A binder for this site on integration host factor subunit beta has to cover a helical surface whose chemistry changes along its length, from lysine and arginine at one end, through small nonpolar side chains, to acidic residues at the other. The problem is to bury the nonpolar stretch while accommodating the charges around it. All structures here are computed, and every effect comes from comparing predicted complexes, with nothing measured.

Target sequence: MDTVTKKELIDRIAEQTGEKRVAVKVVVQAFLDEIVEELEQGNRLEFRDFGVFETKKRAQRVAQNPKTLEKVQVPSKRTVKFKPGRMMKNKVSGD

Starting binder, a helical minibinder of 83 residues: SRLRRRARRLLRLVNFLLEDQGERGNPDVVAMLEAIRAAAEAVLAAAAAGDASRELEDKLEGLEKEFPRVVPIANEIDERRRQ

Predicted starting complex, target first:
Amino acid sequence: MDTVTKKELIDRIAEQTGEKRVAVKVVVQAFLDEIVEELEQGNRLEFRDFGVFETKKRAQRVAQNPKTLEKVQVPSKRTVKFKPGRMMKNKVSGD
Amino acid sequence: SRLRRRARRLLRLVNFLLEDQGERGNPDVVAMLEAIRAAAEAVLAAAAAGDASRELEDKLEGLEKEFPRVVPIANEIDERRRQ
Repeated sequence: MDTVTKKELIDRIAEQTGEKRVAVKVVVQAFLDEIVEELEQGNRLEFRDFGVFETKKRAQRVAQNPKTLEKVQVPSKRTVKFKPGRMMKNKVSGD
Repeated sequence: SRLRRRARRLLRLVNFLLEDQGERGNPDVVAMLEAIRAAAEAVLAAAAAGDASRELEDKLEGLEKEFPRVVPIANEIDERRRQ
């Protein structure tokens, strides 16, 4: 199992497309920034043949401090969820 | 605030390219980016204070056109260093 970095993907894309490396860096970063921007606004991103990004709001709840056993209020917050599309699921599972 | 969103988007890319330049950054590229950053930060601050004037929009539009002109310069320098 290897960790693949953004830099490694950018270098590969630039090589494969013949595009300039710094230009690819800027385009890739802009794309990632736009994803974060839309999710920050609570919007749903639907990428055909890839998957769906959306936010989910976790309900406000009461939790217990494990050291003091004191009950504390945990405020609601939003989290990001990704649902892989059919093509991605099939490729990953080998189907 | 459309102007605020646009200014933030520009600033994210300017800051990204400044970080990409790092310690080995070309002084001319860094100076160009720092000037764009300073101007875009001023636009963001004015927009956050409620300025929605045409003058502010024109200033931001100019910066949005200026930033992509830095990219080919940075590419040329990057290619020379890789040789």

In the starting model, binder helix 1 presents R5, R8, R9 and R12 to target E34 and E37, lays L13, F16 and L17 along target K25 to A30, and pairs D20 with target K25. From binder helix 3, F67, V71 and N75 cover target V22, A23 and V26, while D78, E79 and R82 meet target K20 and R21. All mutations are in the binder, and each design is built on the running best, initially this starting sequence.

Design 1 combines R8Y and E79Y, which on a first assessment seem to hurt predicted binding. In the running best, binder R8 forms a salt bridge with target E37, and binder E79 forms one with target K20 at the opposite end of the site. The variant has no reliable placement on the target, so the tyrosines cannot be assigned contacts. Replacing charged partners with neutral rings is a plausible cause, although the individual effects cannot be separated. Neither mutation is kept.

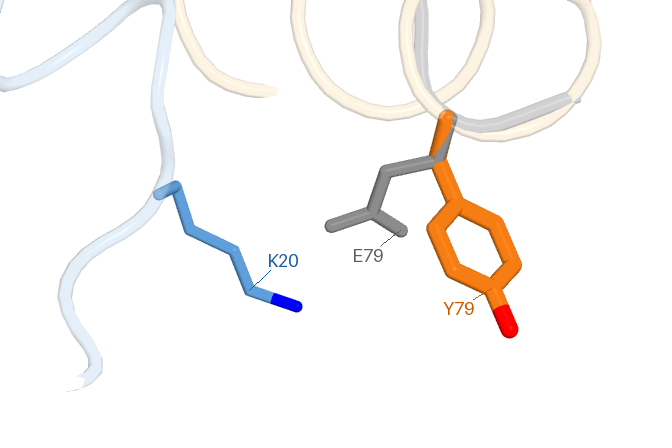
Binder mutation E79Y near target K20, with the old side chain in gray, the new one in orange and target residues in blue. Only one of the repeated predictions is pictured each time, with dashes for its possible hydrogen bonds; only those that persist from model to model count as bonds in the text.

Design 2, A42V, is predicted to preserve affinity at about the level of the running best. Position 42 lies in binder helix 2, and neither alanine nor the larger valine makes a persistent contact with the target. The added bulk appears to be tolerated without benefit, and the mutation is not carried forward.

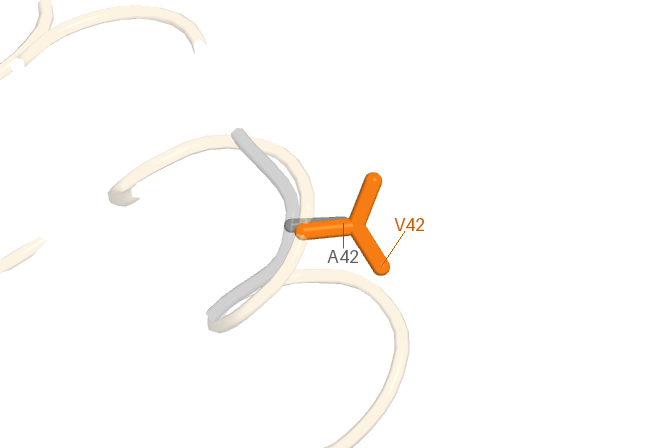
Binder mutation A42V, with no target residue close enough to be drawn.

Design 3 carries R8Y, L13F and N75S, which according to the structural model greatly decrease binding. Besides the bridge from binder R8 to target E37, these changes affect binder L13, which rests against target Q29 and A30, and binder N75, which contacts target K20 and V22 and hydrogen bonds to the V22 backbone. The model cannot settle on an arrangement for this complex. R8Y is shared with design 1 and is therefore a suspect, but it is never tested alone, and a rigid phenylalanine might also fit poorly at position 13. The set is discarded.

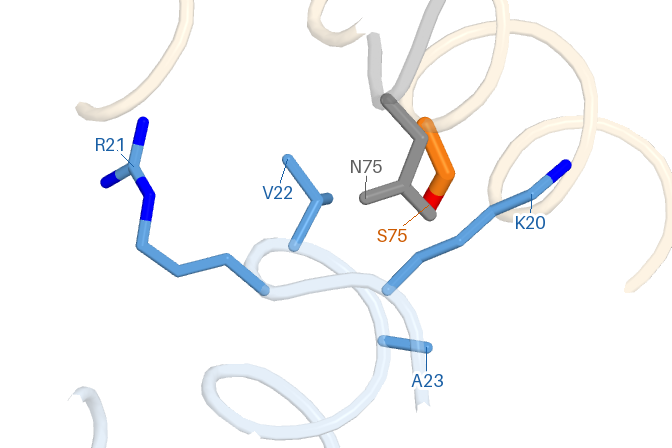
Binder mutation N75S beside target K20, R21, V22 and A23.

For design 4, N75A, the model indicates greatly improved binding. Alanine keeps the contacts with target K20 and V22 but cannot make the asparagine's hydrogen bond to the V22 backbone. Its neighbours adjust: binder E76 takes over the salt bridge to target K20 from binder E79, E79 gains a hydrogen bond to the backbone of target R21, and binder V71 loses contact with target V22. A likely reading is that the compact methyl group lets helix 3 seat more favorably where the target's loop enters its helix, which outweighs the lost hydrogen bond. Serine is also small, but its companions in design 3 obscure its own effect. N75A enters the running best.

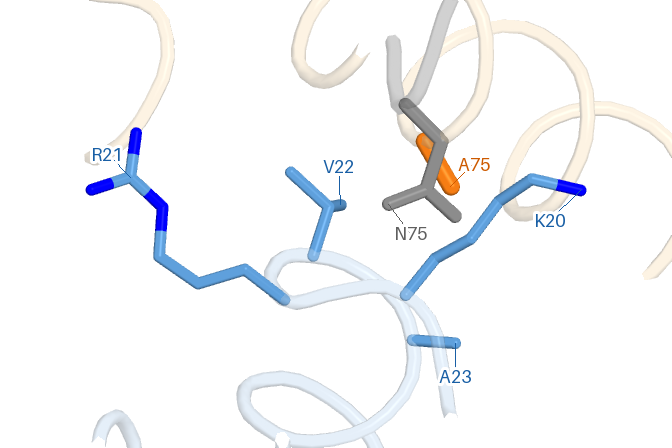
Binder mutation N75A beside target K20, R21, V22 and A23.

Design 5 introduces R5E and E76F, which seem to hurt predicted binding severely. Binder R5 only grazes target E37 and Q41 in the running best, but glutamate in its place puts a negative charge close to E37. In helix 3, phenylalanine gives up the salt bridge from binder E76 to target K20 and makes only a glancing contact with that lysine. Repulsion at one end and lost attraction at the other could each contribute, and both mutations are dropped.

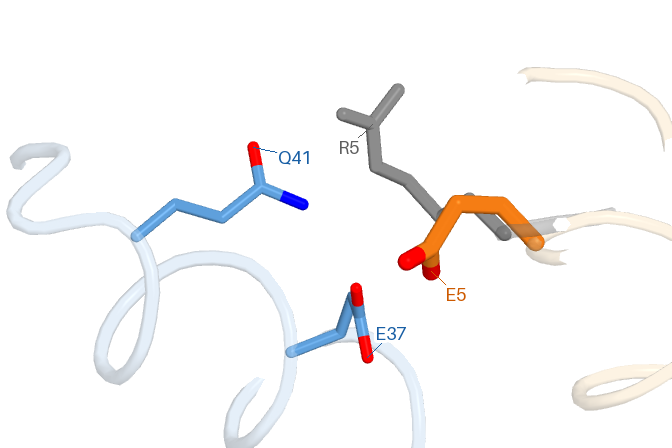
Binder mutation R5E near target E37 and Q41.

Design 6, with R12N, R24E and A39R, is predicted to enhance affinity relative to the running best. Binder R12 lies against target D33 and forms a salt bridge with target E37, whereas the shorter asparagine just brushes D33. Binder positions 24, in a loop, and 39, in helix 2, have no lasting target contact before or after mutation. The contacts do not explain the gain, although they suggest that the acidic patch does not need every arginine facing it. All three mutations are carried forward, with no credit assignable to any one.

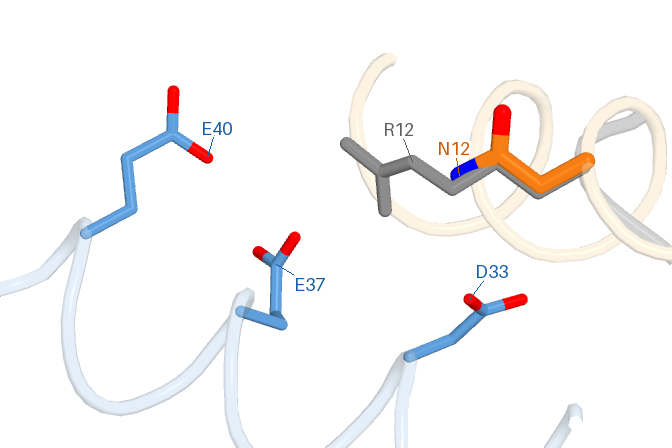
Binder mutation R12N near target D33, E37 and E40.

Design 7 pairs L17D with V71K and, according to the structural model, sharply decreases binding. In the running best, binder L17 lightly contacts target V22 and V26, and binder V71 sits against target A23 and V26. The variant cannot be positioned with confidence. Both mutations direct a charge at the nonpolar middle of the site, where the cost of shedding water would probably go unrepaid. The running best is unchanged.

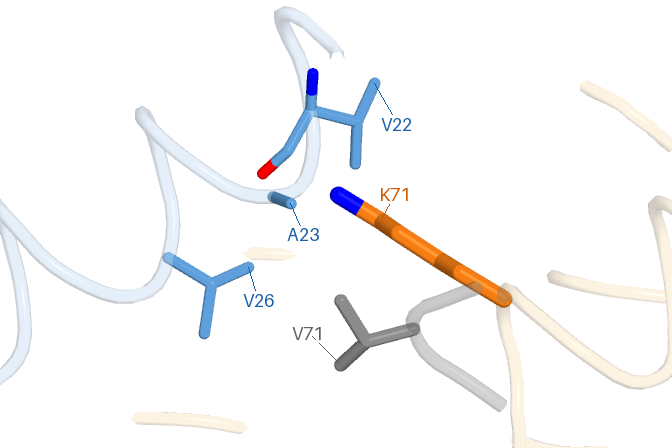
Binder mutation V71K, overlaid on the earlier design's pose, with target V22, A23 and V26.

For design 8, R4E with L56Y, the model indicates essentially unaltered binding. Neither binder position 4 in helix 1 nor position 56 in helix 3 engages the target consistently, with either the old or the new side chain. The contrast with design 5 suggests that a charge reversal matters mainly when the side chain faces the target's acids, as the adjacent position 5 does. Neither mutation is retained.

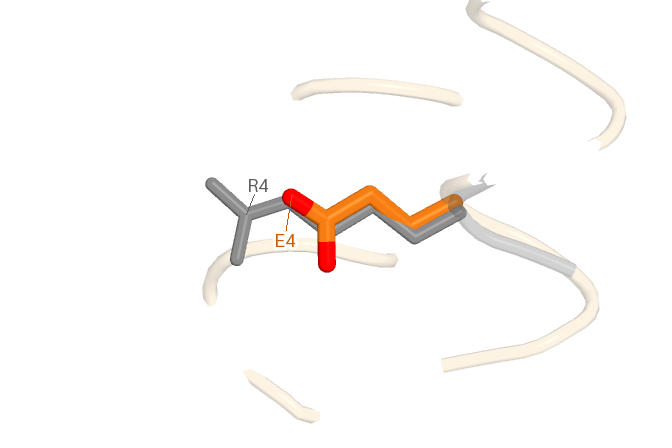
Binder mutation R4E, with no target residue within drawing range.

Design 9 makes L13M and F16H, which appear to weaken predicted binding. Methionine keeps the leucine's contact with target A30 but loses target Q29. Histidine keeps the phenylalanine's contact with Q29, loses target K25 and adds a hydrogen bond to target D33, while binder D20 gains a salt bridge with target R21. The new polar interactions apparently fail to compensate for reduced nonpolar coverage of the target helix, and the pair is set aside.

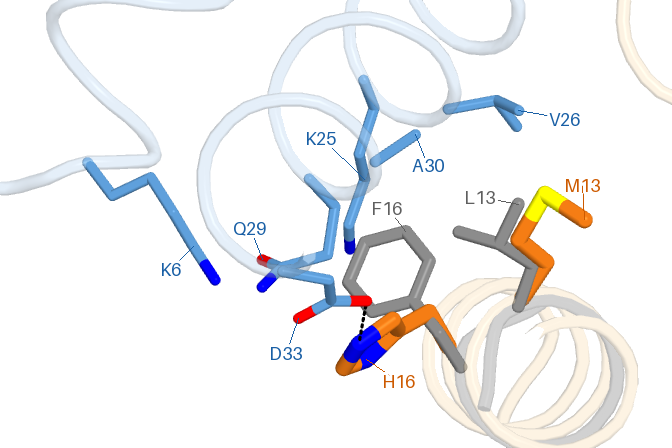
Binder mutations F16H and L13M opposite target K25, V26, Q29, A30 and D33.

Design 10, comprising R5V, R9K and L13V, is predicted to reduce affinity substantially. In the running best, binder R5 bridges to target E37 and contacts target Q41, whereas valine scarcely reaches E37. Lysine at binder position 9 preserves the arginine's salt bridges to target E34 and E37, and valine at position 13 meets target V26 and Q29 instead of Q29 and A30. Elsewhere, binder N12 gains a hydrogen bond to target D33 and binder F16 reaches target K6, but binder R82 loses its packing against target R21. The lost charge at position 5 and the shorter side chain at 13 are the likelier causes, though neither is isolated. None of the three is kept.

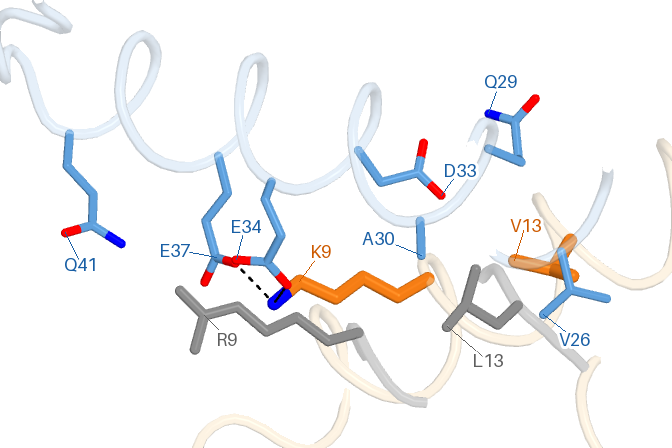
Binder mutations R9K and L13V opposite target V26, Q29, A30, D33, E34 and E37.

Design 11 contains A75Q and E79R, which according to the structural model decrease binding markedly. Binder A75 fits against target K20 and V22, and binder E79 lies along K20 while hydrogen bonding to the backbone of target R21. No dependable binding mode emerges for the variant. Glutamine may be too large for the space that alanine occupies, and arginine would bring a positive charge to an already basic region. Both are rejected.

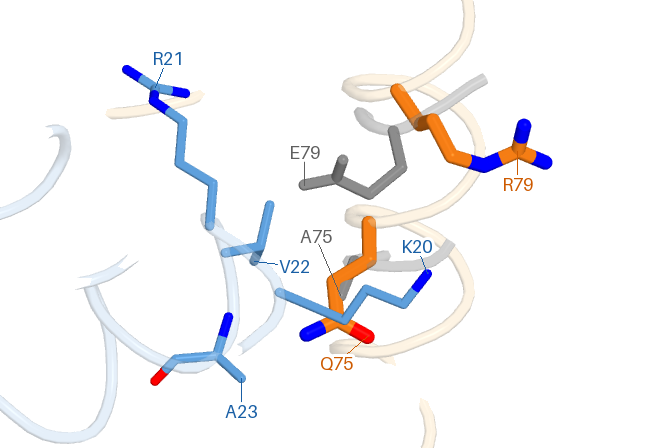
Binder mutations A75Q and E79R beside target K20, R21, V22 and A23.

For design 12, P72A with E76D, the model indicates improved binding. Aspartate retains the salt bridge from binder position 76 to target K20, and neither proline nor alanine at binder position 72 holds a target contact, so the contacts alone do not account for the result. Removing proline could regularize helix 3 by restoring a backbone hydrogen bond donor, or the shorter acid could hold the lysine more favorably. Both mutations join the running best.

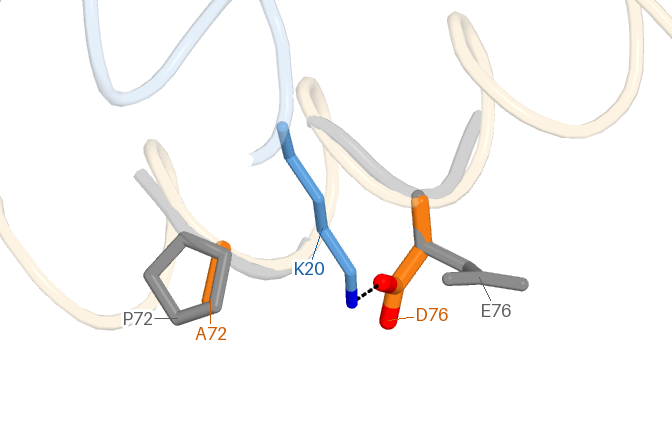
Binder mutations E76D and P72A near target K20.

Design 13 applies F16W and V71I, which seem to hurt predicted binding. Tryptophan keeps the phenylalanine's contacts with target K25 and Q29, extends to target V26 and hydrogen bonds to Q29. Isoleucine contacts V26 just as the binder's valine does. Around that same target residue, binder L17 gains contact and binder F67 loses it. The larger side chains may crowd a region that is already well filled, although the contacts give no clear explanation. The pair is not adopted.

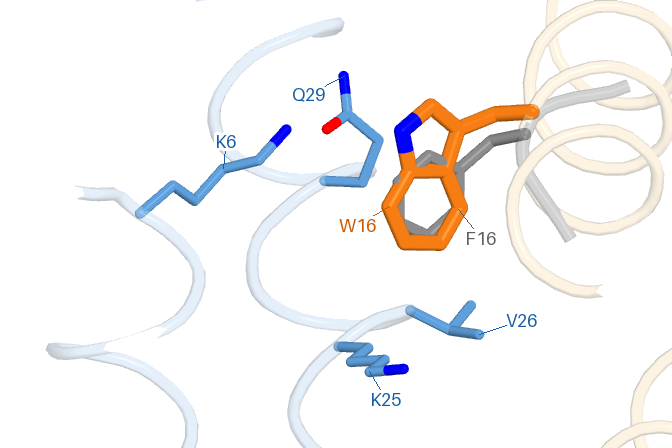
Binder mutation F16W near target K6, K25, V26 and Q29.

Design 14, A75N with E79Q, is predicted to reduce affinity greatly compared with the running best. Asparagine keeps the contacts with target K20 and V22 and restores the hydrogen bond to the V22 backbone. Glutamine, however, makes only marginal contact with K20 and lacks the glutamate's hydrogen bond to the backbone of target R21. Binder D76 also loses its salt bridge to K20, while binder L13 gains contact with target V26. The result agrees with design 4 in suggesting that the asparagine's hydrogen bond comes at the expense of neighbouring interactions, though neutralizing position 79 may contribute too. Neither mutation is carried forward.

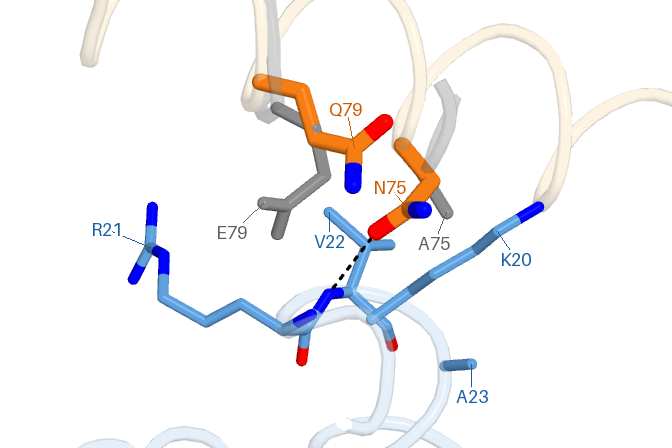
Binder mutations A75N and E79Q beside target K20, R21, V22 and A23.

Design 15 combines R9H and A74L and, according to the structural model, decreases binding. Binder R9 forms salt bridges with target E34 and E37, whereas the shorter, mostly neutral histidine offers a hydrogen bond to E34 and simple contact with E37. Leucine at binder position 74 turns a marginal contact with target V22 into a firm one, and binder L17 again replaces F67 against target V26. The added packing probably cannot offset the lost charge pairing, and both mutations are discarded.

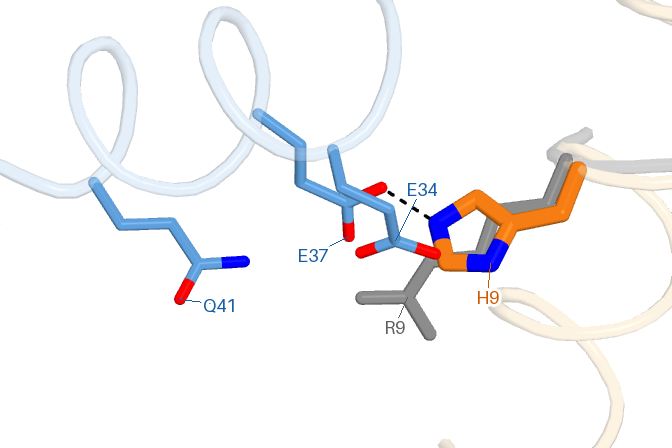
Binder mutation R9H near target E34, E37 and Q41.

For design 16, with A52N, L56H and D76G, the model indicates impaired binding. Binder positions 52, in a loop, and 56, in helix 3, remain out of regular contact with the target. Glycine at binder position 76 removes the salt bridge to target K20 and may also loosen the helix. This is the most direct explanation, although effects of the other mutations on the fold cannot be excluded. The set is not kept.

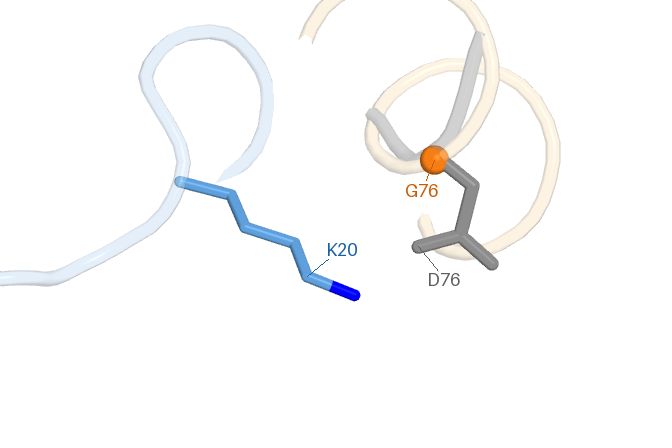
Binder mutation D76G near target K20.

The best design overall is design 12, which differs from the start by R12N, R24E, A39R, P72A, N75A and E76D. It is predicted to bind far better than the starting binder, and its interface is modelled with confidence.

Final sequence: SRLRRRARRLLNLVNFLLEDQGEEGNPDVVAMLEAIRARAEAVLAAAAAGDASRELEDKLEGLEKEFPRVVAIAADIDERRRQ

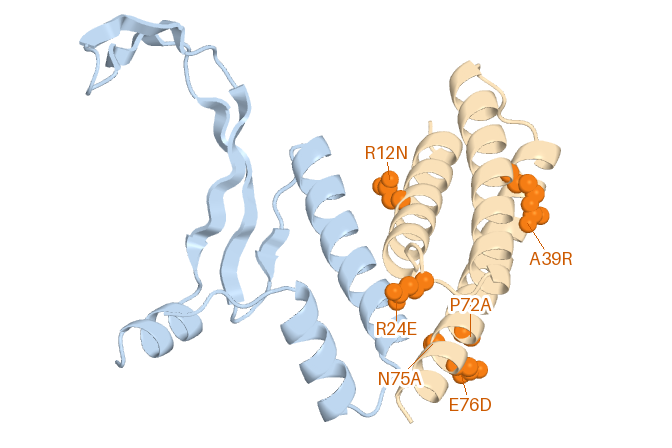
The whole final complex, with the target in pale blue, the binder in pale orange and side chains that differ from the start as orange spheres.

The predictions favor a binder that mirrors the charge pattern of the site. At the acidic end, they favor long cationic side chains at binder positions 5 and 9, facing target E34 and E37, while arginine at position 12 appears dispensable. In the middle, they favor moderately sized nonpolar residues, with binder L13 and F16 against target K25, Q29 and A30, and binder F67 and V71 against target V26. Binder D20 supplies the counter-charge for target K25.

At the basic end, the predictions favor alanine at binder position 75, the only gain traced to a single mutation. It is supported by acidic binder residues: D76 paired with target K20, D78 paired with target R21, and E79 hydrogen bonded to the R21 backbone. The predictions disfavor designs that place an acid next to target E37, put charges against target V22, A23 and V26, resize the central nonpolar residues, enlarge position 75 or remove the acids at 76 and 79, though most of this evidence comes from combined mutations. An added hydrogen bond is not by itself a sign of better predicted binding when it displaces packing or charge pairing.